Mutations in a minibinder against an Acinetobacter putative quinol monooxygenase

The target is a putative quinol monooxygenase from Acinetobacter.

Target sequence: MSAVYLVVGLRAKPEKIDQVRSDLIEVVAPSRKESGCITYELFQDQNDPSLFIFYEHWASEKDQEHHHTFGPHIGFVAQTYL

Starting binder: SPRRLIVEFVEPDENGELRVSRLEFDLDDDEDDADYEDDLEYYVSNANHHMRLEGGRVLIRRKGEREWTPLALRPLRPQ

The two are predicted to dock like this:
């Protein structure tokens, strides 16, 4: 089975941590509904609350590229609050 | 079937704008399979951090520091 796995680390500015957490949580459910999404999980580091990790598994490179280009995170939401 | 691993890190740069560092690996391309199972390490660096995967753990180190620290990840779930 063809697979694309991602580990995505994000560091929020200290003053934006709560806002980033809320925004990132809201992209999880829509991303899981995208075609080809097998796994889409979000974590926060317990020792450094500014650090977030996405763990992703997509059925194909095309599916992941579609998410990267058109997914729920698009429109610079993360860039606005990180 | 081909398998890819992407490791990506996003953080503010010195001007407060986002920097994205991204490395892509083809897990099936001409590699010896022995390296995938026990000693699999993928290494990503950006201006401020090194991050690597080791033995099923995510480790992080700020540039200028000596020690790798394992992440203690807490799942965040939608309501």
């Amino acid at each position: 089975m063809s697979a694309v796995y991602l580990v995505v680390g994000l560091r929020a500015k200290p003053e934006k941590i709560d806002q980033v957490r809320s925004d990132l949580i809201e992209v999880v459910a829509p991303s899981r509904k995208e075609s080809g999404c097998i796994t889409y999980e979000l974590f926060q580091d317990q020792n450094d609350p500014s650090l977030f990790i996405f763990y992703e598994h997509w059925a194909s490179e095309k599916d992941q590229e579609h998410h990267h280009t058109f997914g729920p995170h698009i429109g610079f939401v993360a860039q606005t609050y990180l | 079937s081909p398998r890819r691993l992407i490791v990506e890190f996003v953080e503010p740069d010195e001007n407060g704008e986002l920097r994205v560092s991204r490395l892509e690996f083809d897990l099936d391309d001409d590699e010896d399979d022995a390296d995938y199972e026990d000693d699999l390490e993928y290494y990503v660096s950006n201006a401020n951090h090194h991050m690597r995967l080791e033995g099923g753990r995510v480790l992080i180190r700020r540039k200028g520091e000596r020690e790798w620290t394992p992440l203690a990840l807490r799942p965040l779930r939608p309501q």

Every structure and outcome here comes from computational prediction, and none reflects a measured affinity.

Step 1. F9Y adds a hydroxyl to a ring on the binder's first strand that rests against target G9 and L51. Predicted binding is weaker than for the starting design, which remains the running best. The mutant has no reliable pose to inspect, but a polar group may be unwelcome on this nonpolar patch.

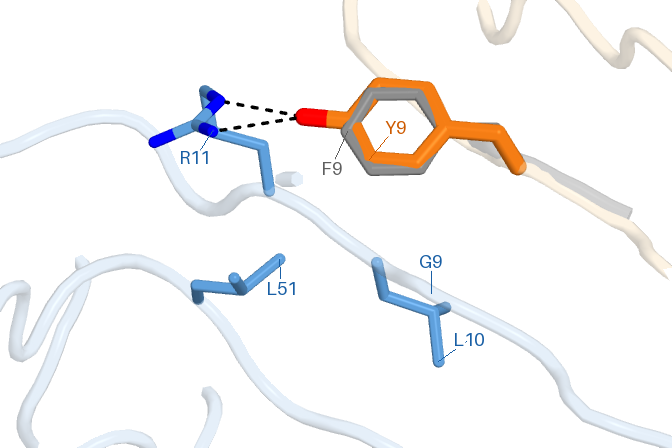
Binder F9Y beside target G9, L10, R11 and L51, with the old side chain gray, the new one orange and target residues blue. In every panel, a dashed line is a polar contact in that particular model; a bond that most other predictions lack is treated as absent in the text.

Step 2. S1A, I6E, E11D and R74D come together. Binder S1 hydrogen-bonds to target M1, I6 lies against target V4 and L6, E11 grazes target R11, and R74 contacts target Q44 and Q46. The predicted effect is negative, and the set is dropped. The pose is uncertain and no mutation is isolated, though a charge among nonpolar neighbors makes I6E a plausible culprit.

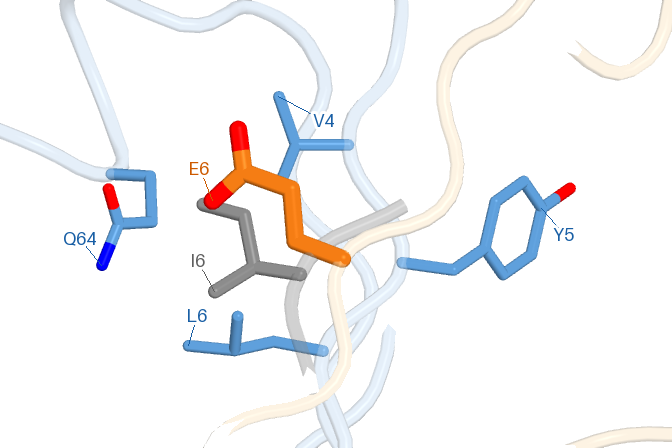
Binder I6E with target V4, Y5, L6 and Q64.

Step 3. V10Y enlarges a first-strand residue that touches target L10 and pairs through its backbone with target G9 and R11. Predicted binding is stronger, making this the running best. The tyrosine keeps the pairing and also reaches target V8 and L82, while binder G16 gains a hydrogen bond to target K13. Wider nonpolar contact may be what helps in this design.

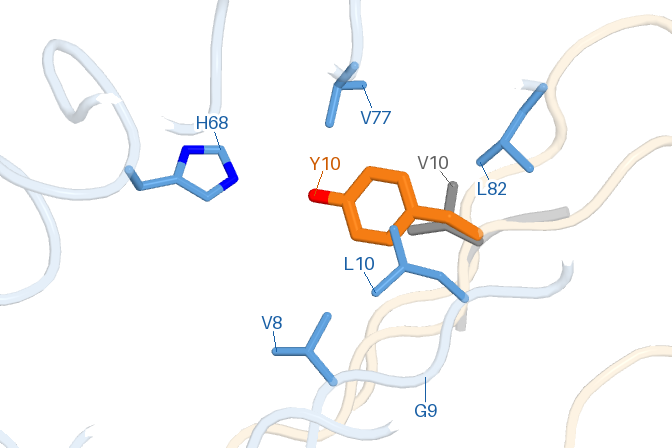
Binder V10Y with target V8, G9, L10, H68, V77 and L82.

Step 4. E8Q and A72N introduce amides. Binder E8 pairs with target V7 and G9 and lies against target V8; A72, in a loop, hydrogen-bonds through its backbone to target D45 and Q46. Predicted binding is essentially unchanged, and neither is kept. Q8 repeats the old contacts and N72 adds a side-chain hydrogen bond to target Q46, with no evident net benefit.

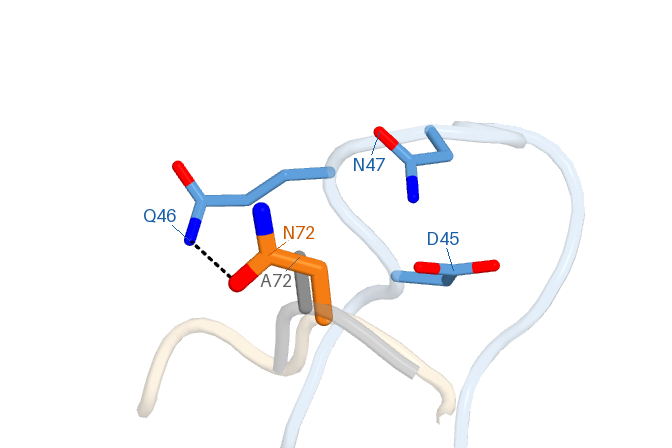
Binder A72N with target D45, Q46 and N47.

Step 5. E11D shortens a first-strand acid that only brushes target R11 and L82. Predicted binding is reduced, so E11 stays. The aspartate forms a salt bridge with target R11, but binder G16 loses its bond to target K13, and binder L53 and A72 lose packing with target V7 and Q46. These losses may outweigh the new charge pair.

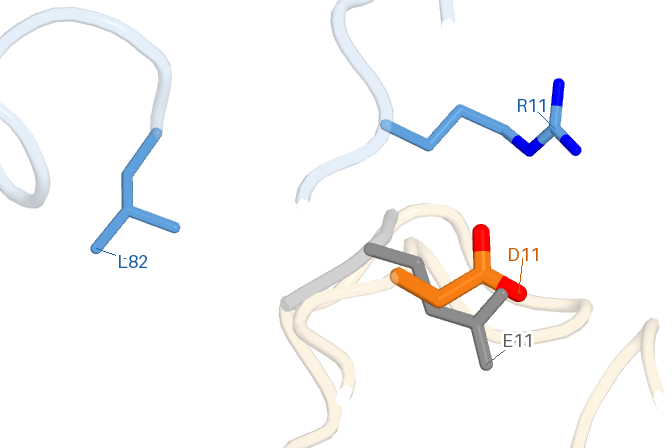
Binder E11D with target R11 and L82.

Step 6. R77V replaces an arginine in the binder's C-terminal loop that makes slight contact with target I25. The predicted effect is positive, and V77 joins the running best. Valine settles against I25 and V28 on a target helix, while binder P78 trades contact with V28 for a backbone hydrogen bond to target R32. A compact nonpolar group probably suits this patch better than a long cation near R32.

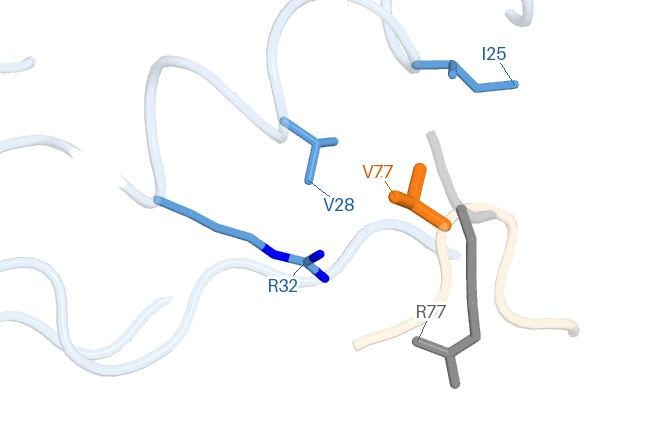
Binder R77V with target I25, V28 and R32.

Step 7. R3L, R4L, R74H and P75A alter both ends of the binder. R3 touches target Y5, R4 forms a salt bridge with target E61, R74 hydrogen-bonds to target Q44, and P75 sits against target F43. Together they make predicted binding weaker and are discarded. Backbone pairing survives and the leucines add contacts with target A3 and V4, but the salt bridge and the side-chain bond to Q44 disappear. Either loss could contribute.

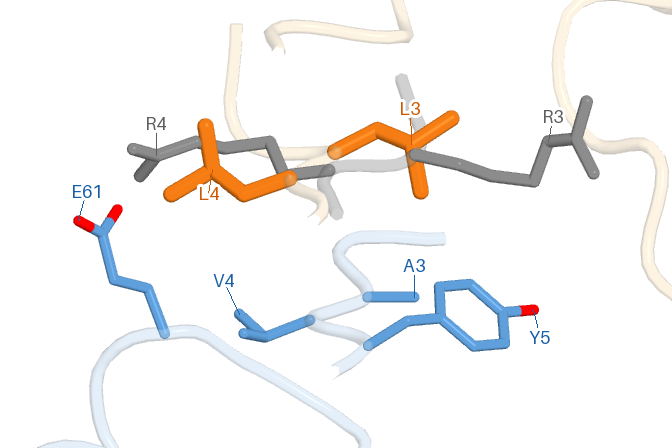
Binder R4L and R3L with target A3, V4, Y5 and E61.

Step 8. S1I, E8I, F9V and L73V are combined. Binder S1 bonds to target M1 and E8 touches target V8; F9 covers target G9, R11 and L51, and L73, on the sixth strand, meets target F43, D45 and I53. Predicted binding is reduced, and the running best stands. I8 preserves the old contacts, but I1 loses the hydrogen bond, V9 scarcely reaches G9, and V73 gives up D45 and I53 while gaining target Q44. Shrinking F9 and L73 is a likely, though unisolated, cause.

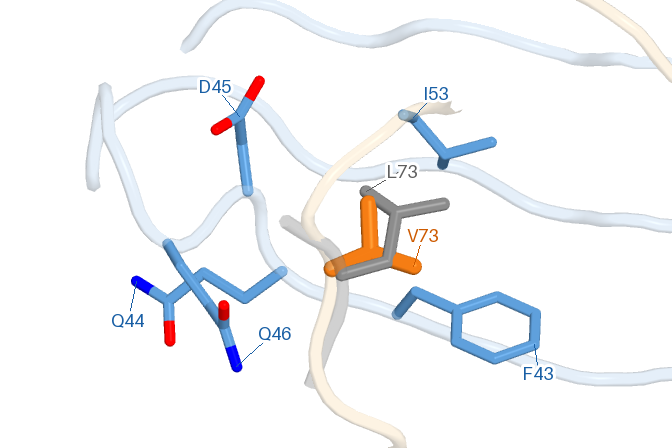
Binder L73V with target F43, Q44, D45, Q46 and I53.

Step 9. The mutations are R4K, V7L, Y10I and L23R. On the first strand, binder R4 bridges to target E61, V7 skims target V7, and Y10 contacts target V8, L10, I74 and A78; second-strand L23 has no lasting target contact. Predicted binding is much stronger, and all four enter the running best. K4 retains the salt bridge, L7 fits more closely against target V7, I10 keeps its backbone pairing and contact with L10, and R23 stays off the interface. Binder I60 and L71 gain contacts with target L51 and D45. Better overall seating may explain the gain, but no single mutation can be credited.

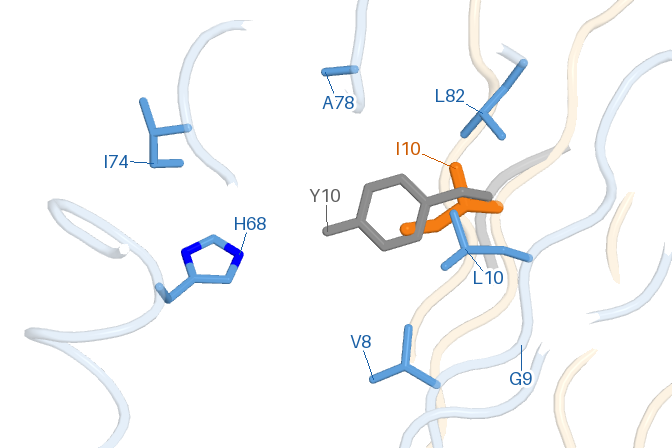
Binder Y10I with target V8, G9, L10, H68, I74, A78 and L82.

Step 10. D33E lengthens an acid in the binder's helix that has no consistent contact with the target. Predicted binding is about the same, and the mutation is set aside. Glutamate also stays clear of the interface, which probably explains the indifference.

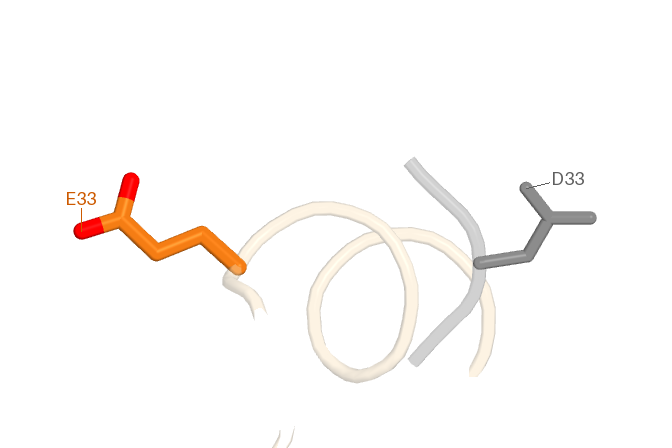
Binder D33E, with the old binder laid onto the new pose and no target residue near enough to draw.

Step 11. L5M, I6E, F9V and L73K all replace nonpolar interface residues. Binder L5 touches target Y5, I6 meets target V4 and L6, F9 covers target G9 and L51, and L73 contacts target F43, D45 and I53. The predicted effect is strongly negative, and none is retained. No dependable pose emerges. Charging nonpolar sites and removing the ring could each hurt, although their shares cannot be separated.

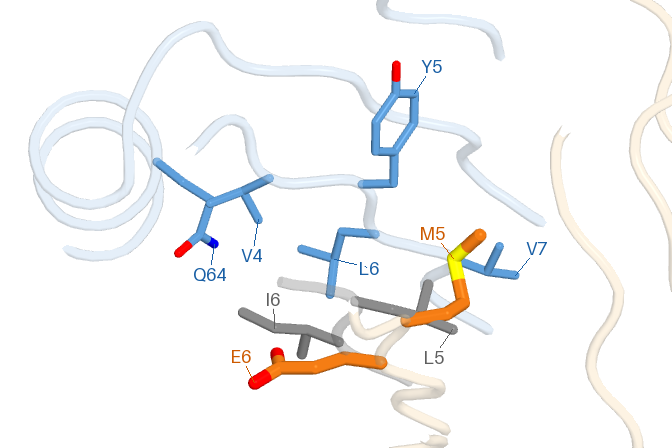
Binder I6E and L5M with target V4, Y5, L6, V7 and Q64.

Step 12. L73I moves the branch point of the binder side chain that meets target F43, D45 and I53. Predicted binding is much weaker, so leucine stays. Isoleucine touches target Q44 instead of I53, binder I60 loses target L51, and binder A72 loses a hydrogen bond to target Q46. Like valine in step 8, it branches next to the backbone and misses I53, suggesting that shape matters here as well as hydrophobicity.

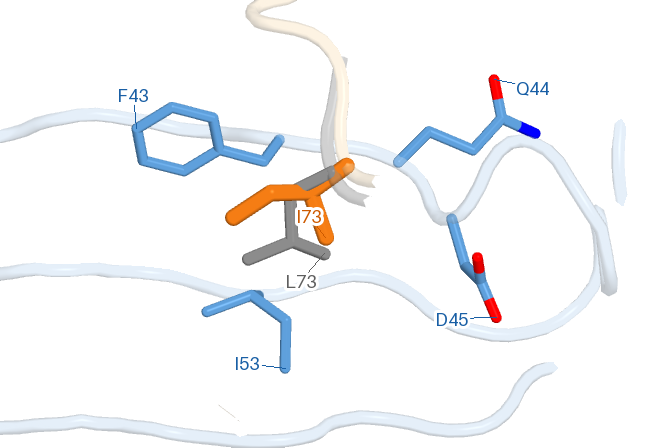
Binder L73I with target F43, Q44, D45 and I53.

Step 13. A72E puts an acid on the binder loop residue that touches target Q46 and hydrogen-bonds to both D45 and Q46. Predicted binding shows no clear change, and alanine is retained. Glutamate loses the packing but keeps the hydrogen bonds. As with asparagine, the tolerance suggests that this position works mainly through its backbone.

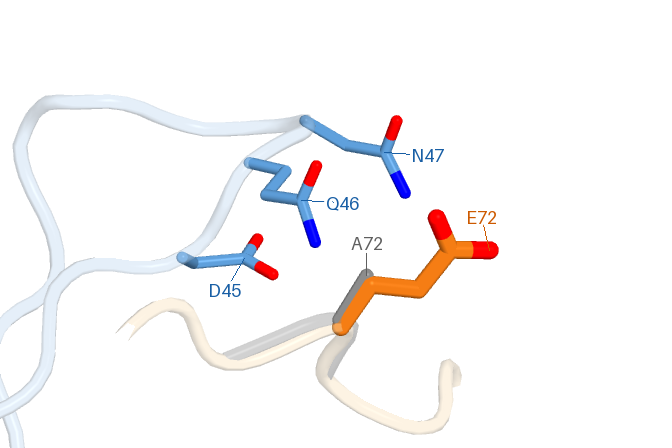
Binder A72E with target D45, Q46 and N47.

Step 14. L7I reshapes the first-strand side chain lying against target V7. The predicted effect is neutral, and L7 remains. Isoleucine makes only marginal contact with V7, while binder M51 gains contact with target G9. Close packing at position 7 therefore seems dispensable, or is compensated nearby.

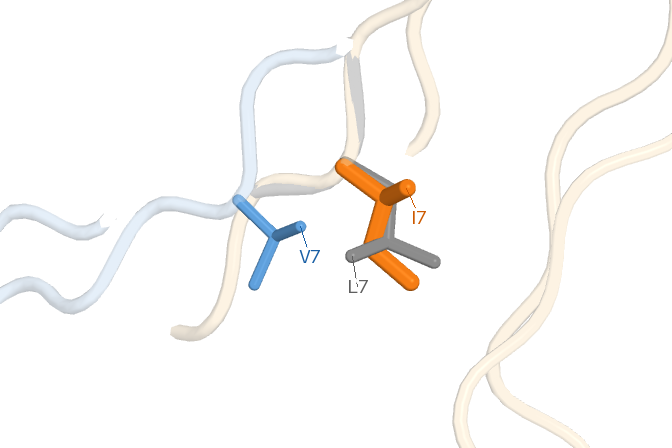
Binder L7I with target V7.

Step 15. E8I and D33E are paired. Binder E8 lies against target V8 and bonds through its backbone to target V7 and G9, while D33 is away from the interface. Predicted binding is improved, and both pass into the running best. I8 keeps the same partners, and binder E11 and H49 gain contact with target R11. Since D33E alone was neutral, E8I is the likely source, and its companions may have masked it in step 8. Isoleucine favors strands and probably suits V8 better than either glutamate or glutamine.

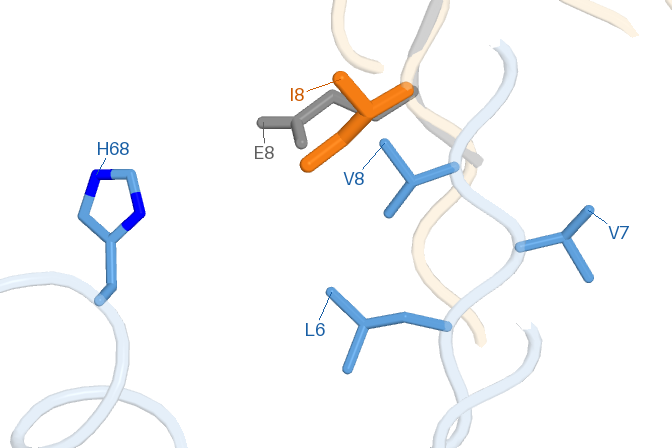
Binder E8I with target L6, V7, V8 and H68.

Step 16. I10A trims the binder residue that touches target L10 and pairs with target G9 and R11. Predicted binding is effectively unchanged, and I10 stays. Alanine loses L10 but preserves the pairing. Although tyrosine helped in step 3, the backbone apparently suffices in this later design.

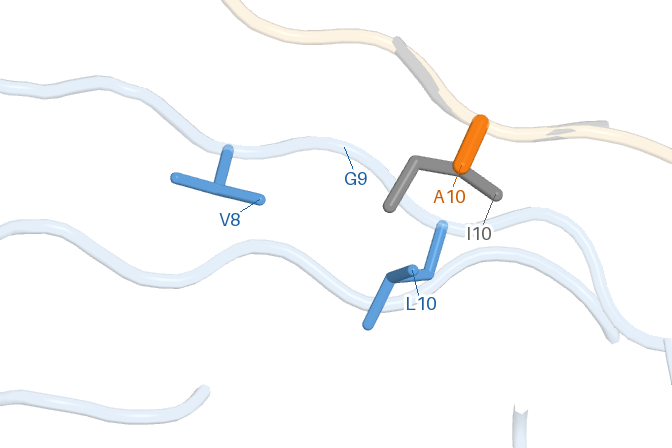
Binder I10A with target V8, G9 and L10.

The best design overall comes from step 15 and carries R4K, V7L, E8I, V10I, L23R, D33E and R77V. Its predicted binding is much stronger than the starting binder's, and its interface is modelled with confidence.

Final binder: SPRKLILIFIEPDENGELRVSRREFDLDDDEDEADYEDDLEYYVSNANHHMRLEGGRVLIRRKGEREWTPLALRPLVPQ

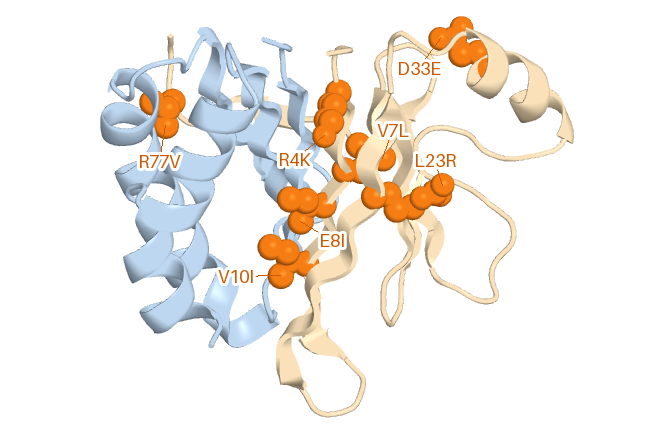
The final complex, with the target pale blue, the binder pale orange and side chains that differ from the start as orange spheres.

The predictions favor a binder that pairs backbones with two stretches of the target: binder positions 4, 6, 8 and 10 along target A3 to R11, and positions 72, 74 and 76 along target L42 to Q46. On the first, they favor isoleucine at 8 beside target V8 and phenylalanine at 9 over target G9 and L51. A nonpolar residue at 6 and a positive charge at 4, facing target E61, also look worth keeping, though both were changed only in combinations. On the second, they favor leucine specifically at 73, against target F43 and I53, and a compact nonpolar residue at 77, against target I25 and V28. Binder L76 sits among target I25, L42, F43 and F52 but was never varied.

Binder positions 7, 10, 33 and 72 tolerate the substitutions tried in the later designs. The predictions argue against tyrosine at 9, aspartate at 11 and isoleucine at 73, and less directly against valine at 9 or charges at 6 and 73. An added hydrogen bond or salt bridge does not by itself improve predicted binding.